# A minibinder against acyl carrier protein

A serine at the start of a helix marks this site on a gammaproteobacterial acyl carrier protein, a family that carries growing acyl chains on a serine-linked arm.

Target sequence: MSKEILDLIAEAKEADEGSVNLGEQLDWDSIAVVTFMALLSERDISVSADGLNKCDTVDDVVALVAAKSA

Starting binder, 91 residues: SRGEFMRRLRAYARKARRLLRAIKPMTEEEAKRKRKEFQALAKELEKLKEEFPGDPSLSEAIEYFYNLVLSVIPKLGELYKEEEERRRLLQ

The predicted pose of the binder on its target:
Amino acid sequence: MSKEILDLIAEAKEADEGSVNLGEQLDWDSIAVVTFMALLSERDISVSADGLNKCDTVDDVVALVAAKSA
Amino acid sequence: SRGEFMRRLRAYARKARRLLRAIKPMTEEEAKRKRKEFQALAKELEKLKEEFPGDPSLSEAIEYFYNLVLSVIPKLGELYKEEEERRRLLQ
């Protein structure tokens, strides 16, 4: 899975680049969800807030985005 | 433009995050100020949604954000009531 998605998660959290890794808990707030949706929209990828709120780990988000970007 | 829209949305998101992190038991006056800030933010989000009606994915993000902001207002009332009770007990 692309490092690009991990970096977008980090950007949405306002965390340092490279600080988000597979196998970790997301540990993000609802504002990060809003920001992440907007970042994906710039790349023509649409995910729902409901879908993102069901994600628990970084891996869940990566899988969700991959499913929507096919 | 889409770029200006994104810049505004992200600026509002940063402001909301700062405001949410500052929420704690507060005085009535502090709660009134915070309420006004969240109400103003909600109004700006309404304007942003009206100004950019053509992108469904961004509209969904704004709607989610708007509802999040609105949900904070009753929470401020709870925190104010908690602070009043604490002060009453301490005299």

The serine is target S30. The binder's helix 3 lies over it and the hydrophobic V33, V34 and M37, while helix 1 reaches A38 and the acidic E11, E14, D29 and E42. All structures and binding changes here are computational predictions, not measurements.

## Trial 1: R14H, E60W, F65L

In predicted binding, R14H with E60W and F65L is a large step backward from the starting design. Before mutation, binder R14 grazes target E14, E60 lies against M37 and S48 and hydrogen-bonds to the A49 backbone, and F65 covers V34. The variant has no reliable docked arrangement, and the three effects cannot be separated.

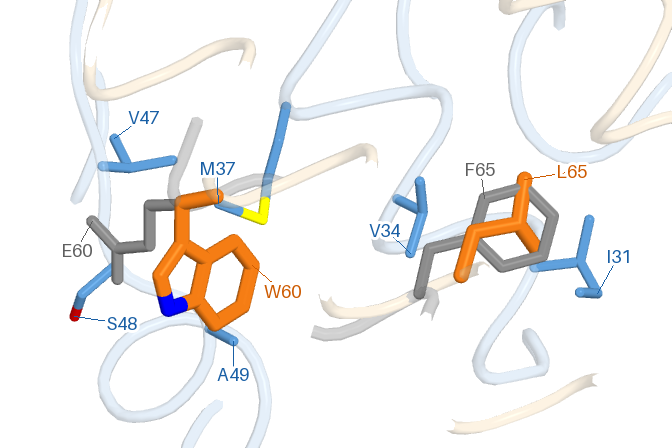
E60W and F65L near target V34, M37, S48 and A49, with old side chains gray, new ones orange and target residues blue. Dashes in these pictures mark polar contacts in a single prediction; the text counts only contacts that most of the models share.

## Trial 2: R17P

With R17P, the binder is predicted to bind far more weakly than the running best. R17, in helix 1, forms salt bridges with target E14 and D29, hydrogen-bonds to the A12 backbone and rests on I31. Proline offers no charge or hydrogen-bond donor and tends to break helices, which may be why no credible complex emerges.

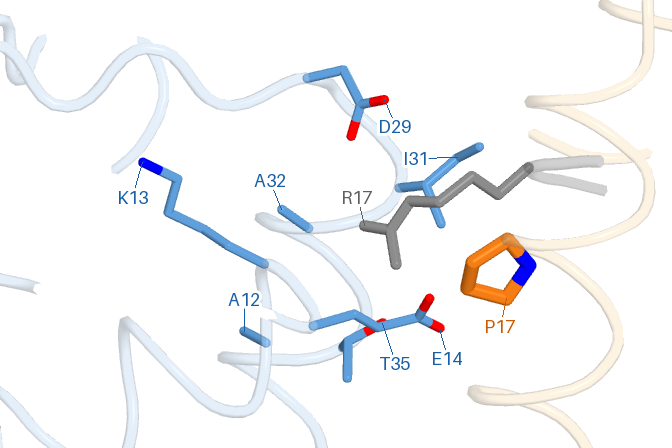
R17P near target A12, E14, D29 and I31.

## Trial 3: M6V

In silico, M6V looks like an upgrade and becomes the running best. Valine keeps methionine's helix 1 contacts with target A38 and E42. Binder L9 gains contact with V34, while the R2 and S57 side-chain hydrogen bonds to target S41 go. The shorter side chain may let the helix settle closer.

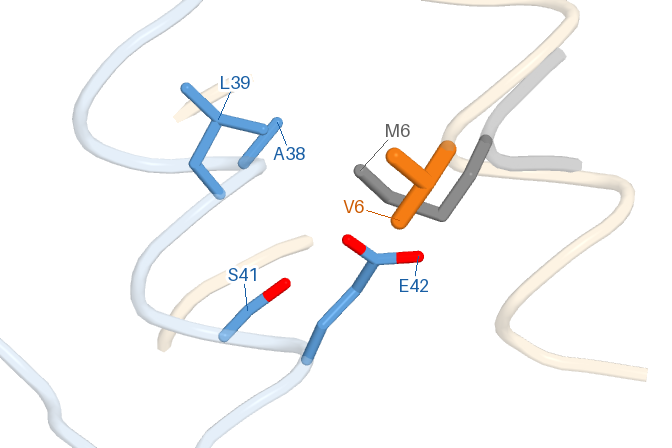
M6V near target A38, L39, S41 and E42.

## Trial 4: L9E, R17Y, L58I

Under L9E, R17Y and L58I, predicted interaction is strongly disfavoured, and no dependable pose results. L9E puts a charge where leucine meets target V34, R17Y removes the charge paired with E14 and D29, and L58I alters the shape facing A38 and S41. Any of these could contribute.

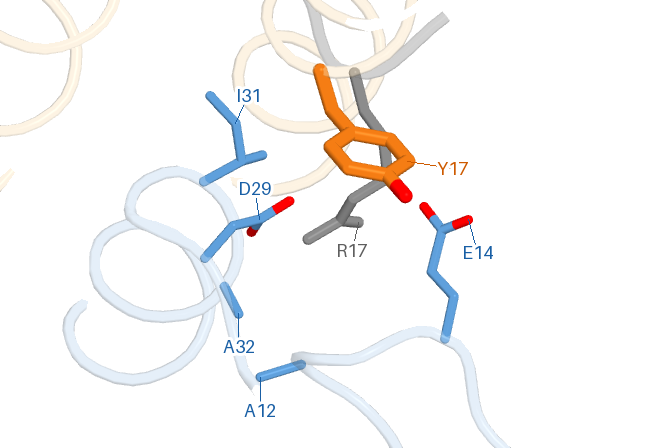
R17Y, laid onto the earlier design's pose, near target E14, D29 and I31.

## Trial 5: R10L, L68V

The R10L, L68V variant is expected to bind about as well as the running best, and is not kept. Binder position 10 gives up its salt bridge with target E11 but, as leucine, still touches T35 and L39 and adds A38. V68 meets S30 as leucine did. Nonpolar contact may offset the lost charge pair.

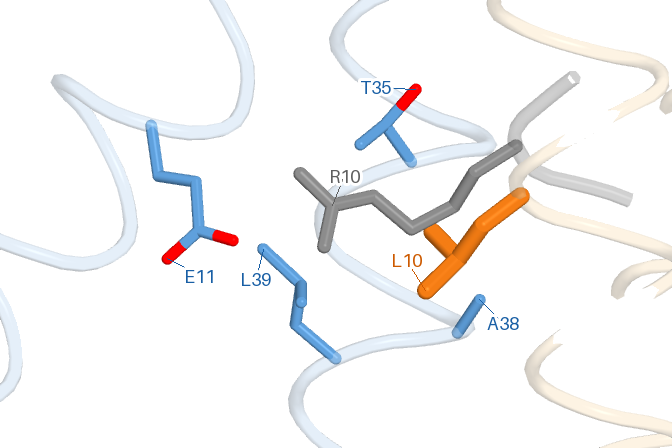
R10L near target E11, T35, A38 and L39.

## Trial 6: R2Y, L9I, L58K

For predicted binding, R2Y with L9I and L58K is an improvement, and all three carry forward. Binder loop position 2 trades a hydrogen bond to the target S41 backbone and a salt bridge with D44 for a glancing contact with E11. Position 9 shifts from V34 to A38, and position 58 leaves A38 but stays on S41. Binder F5 also reaches A38, suggesting that helix 1 takes over this patch, though no single mutation can be credited.

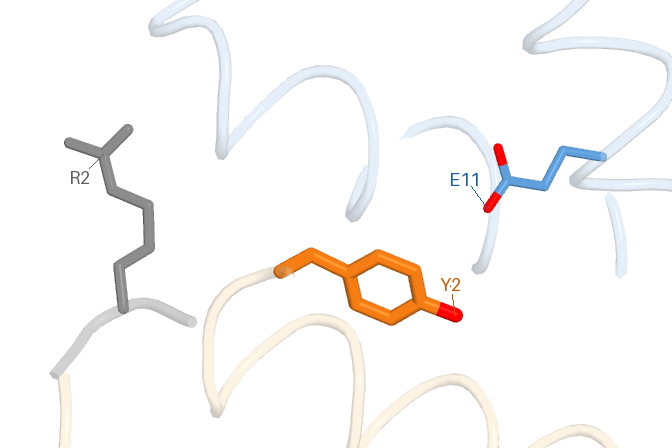
R2Y near target E11, with the old binder laid onto the new pose.

## Trial 7: K58L

With K58L, computed binding is much weaker than for the running best. Restoring leucine moves this helix 3 position from target S41 to A38, while binder F5 loses A38 and V6 loses L39. Leucine may compete with helix 1 for space, so lysine appears important in this background.

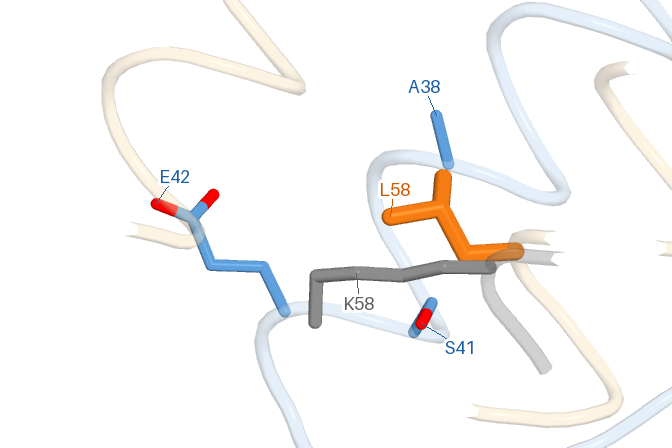
K58L near target A38, S41 and E42.

## Trial 8: I9G, A13L

Modelled together, I9G and A13L look like a major downgrade, with no convincing complex. Glycine removes the side chain covering target A38 and can loosen helix 1. Leucine adds bulk where binder A13 only brushes I31 and T35. Either could be responsible.

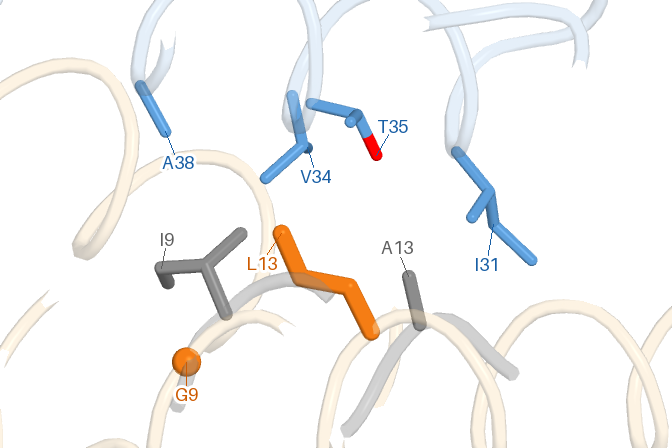
A13L and I9G, laid onto the earlier design's pose, near target I31, V34, T35 and A38.

## Trial 9: A13Q

Under A13Q, computed interaction is heavily disfavoured. Glutamine contacts target I31 and hydrogen-bonds to T35, where alanine only skims both. Binder R10 gains polar contacts and R14 stops lying against target E14. The added contacts do not explain the decline; perhaps there is room only for a small residue.

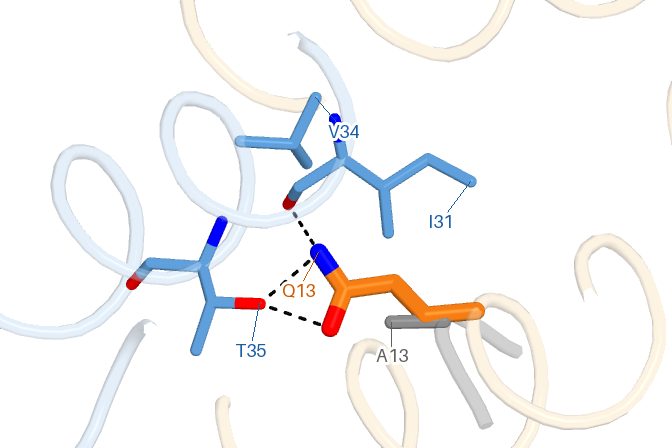
A13Q near target I31, V34 and T35.

## Trial 10: Y2H, R14H

The Y2H, R14H variant is predicted to bind about as tightly as the running best, which stays. Binder position 2 swaps a faint contact with target E11 for one with E42. H14 still lies against target E14, with a hydrogen bond replacing the salt bridge, so a full positive charge seems optional there.

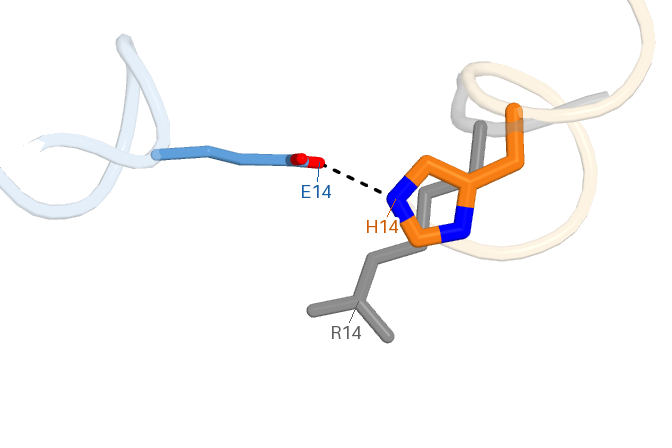
R14H beside target E14.

## Trial 11: F5V

In modelled binding, F5V is a long step backward. Binder F5 reaches target A38, whereas valine makes no lasting target contact. Binder V6, R14 and S57 also lose contacts, suggesting that the large ring helps seat the wider interface.

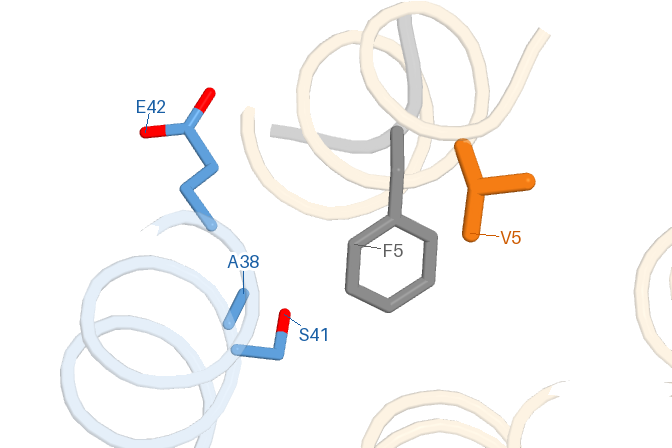
F5V near target A38, S41 and E42.

## Trial 12: G3R, A13L, L68I

With G3R, A13L and L68I, the binder is predicted to bind far more weakly, and finds no reliable pose. In the running best, G3 grazes target E42, A13 faces I31 and T35, and L68 touches S30. Crowding at position 13 would fit trial 9, but is not isolated here.

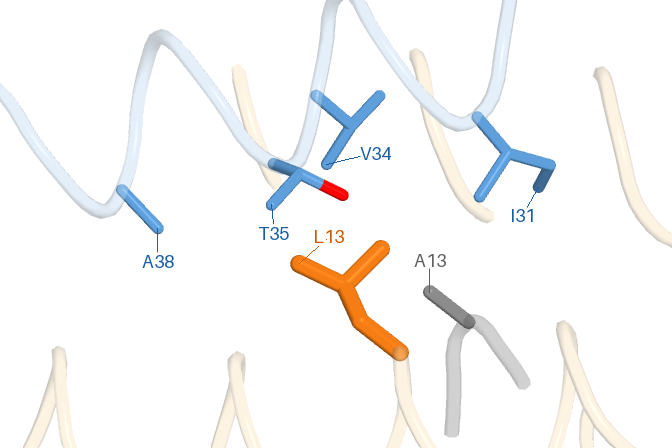
A13L near target I31, V34, T35 and A38.

## Trial 13: A13I, K58I

In silico, A13I with K58I looks like a severe downgrade, without a trustworthy docked structure. Isoleucine enlarges the residue facing target I31 and T35 and replaces the lysine on S41. Both changes resemble earlier costly single mutations.

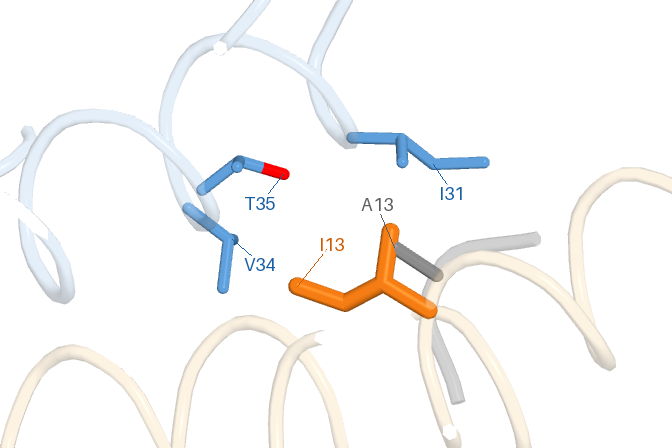
A13I near target I31, V34 and T35.

## Trial 14: K58Q, Y64L

Under K58Q and Y64L, interaction is predicted to be strongly disfavoured, and no firm pose is found. Binder Y64 spans target V33, V34 and A49 and hydrogen-bonds to N53; leucine lacks both its reach and its hydroxyl. Losing the lysine against S41 may also matter.

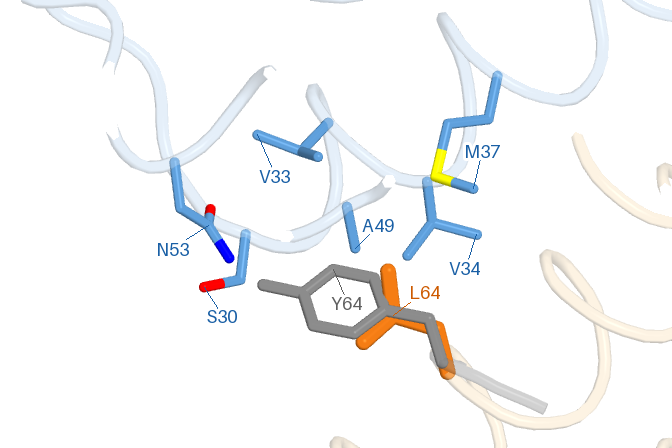
Y64L near target V33, V34, A49 and N53.

## Trial 15: L68N

The L68N variant is expected to bind less tightly than the running best. Leucine's packing against target S30 gives way to a backbone hydrogen bond. Binder Y64 gains contact with S30 and M37 but loses its bond to N53, and R10 loses its salt bridge with E11. A small polar residue seems a poorer cover for the serine.

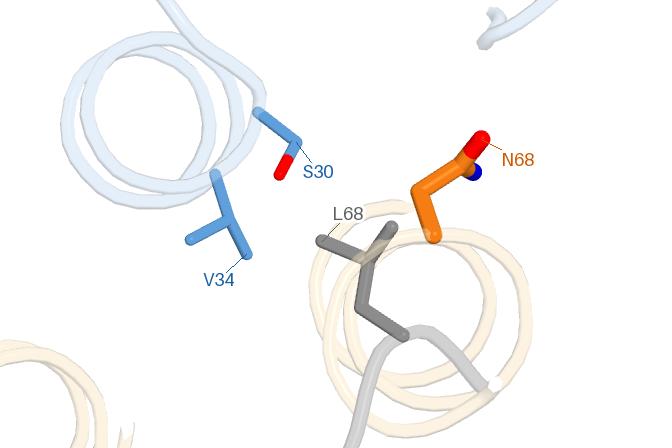
L68N near target S30 and V34.

## Trial 16: R10F, R17E, E60D

In predicted binding, R10F with R17E and E60D is a large step backward, leaving no credible pose. R10F removes the charge paired with target E11, and E60D shortens the side chain on M37 and S48. R17E places an acid beside target E14 and D29, making repulsion a plausible but untested cause.

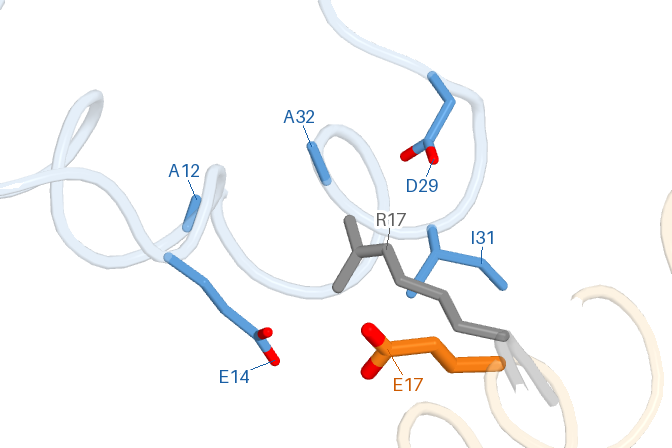
R17E near target E14, D29 and I31.

## Trial 17: A61I, L68Y

With A61I and L68Y, the binder is predicted to bind more strongly, and both are kept. In helix 3, isoleucine presents more nonpolar surface to target M37, and tyrosine extends position 68 from S30 onto I31. Binder Y2 and G3 gain contacts with E42, while S57 leaves S41 and S46. Fuller hydrophobic coverage may explain the pair's gain.

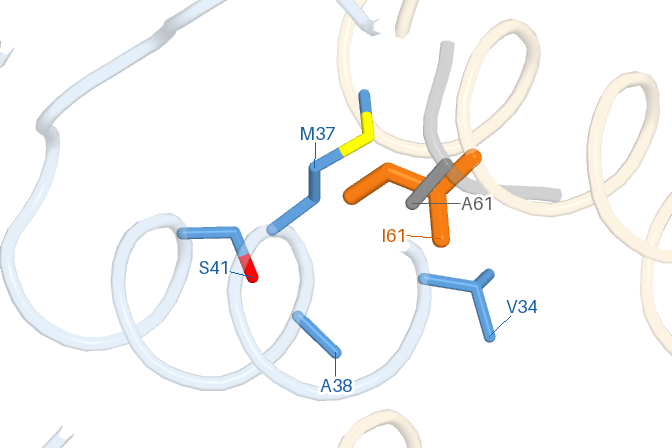
A61I near target V34, M37, A38 and S41.

## The best design

The best design carries R2Y, M6V, L9I, L58K, A61I and L68Y. Its interface is confidently modelled, and its predicted binding is far better than the start's.

Final sequence: SYGEFVRRIRAYARKARRLLRAIKPMTEEEAKRKRKEFQALAKELEKLKEEFPGDPSKSEIIEYFYNYVLSVIPKLGELYKEEEERRRLLQ

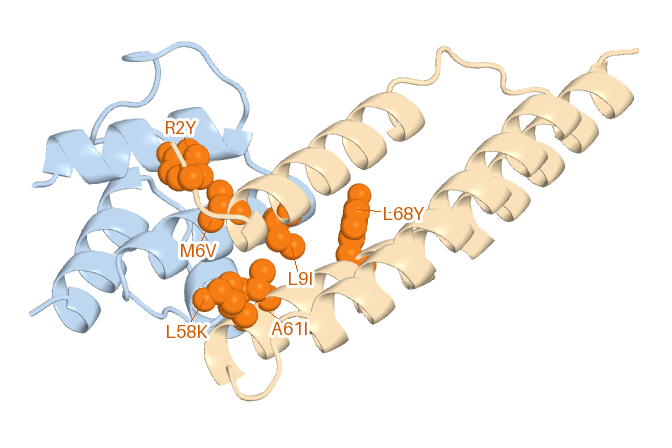
The final complex, with target pale blue, binder pale orange and side chains that differ from the start as orange spheres.

## What this target wants

The predictions favour nonpolar coverage of the target helix beginning at S30. Binder F5, V6 and I9 surround target A38, with a large side chain preferred at 5 and a compact one at 6. I61 meets M37, F65 meets V34, and Y68 covers S30 and I31. Y64 spans V33, V34 and A49 while hydrogen-bonding to S30 and N53.

Around this core, they favour arginine at binder 17 facing target D29, although only drastic replacements are tried. Binder E60 bonds to the A49 backbone, and lysine is preferred to leucine at 58 despite its lack of a steady contact in the final model. Positions 10 and 14 face target acids but appear more tolerant.

The changes to avoid, by these predictions, are enlarging binder A13, shrinking F5, putting proline at 17 and placing a small polar residue at 68.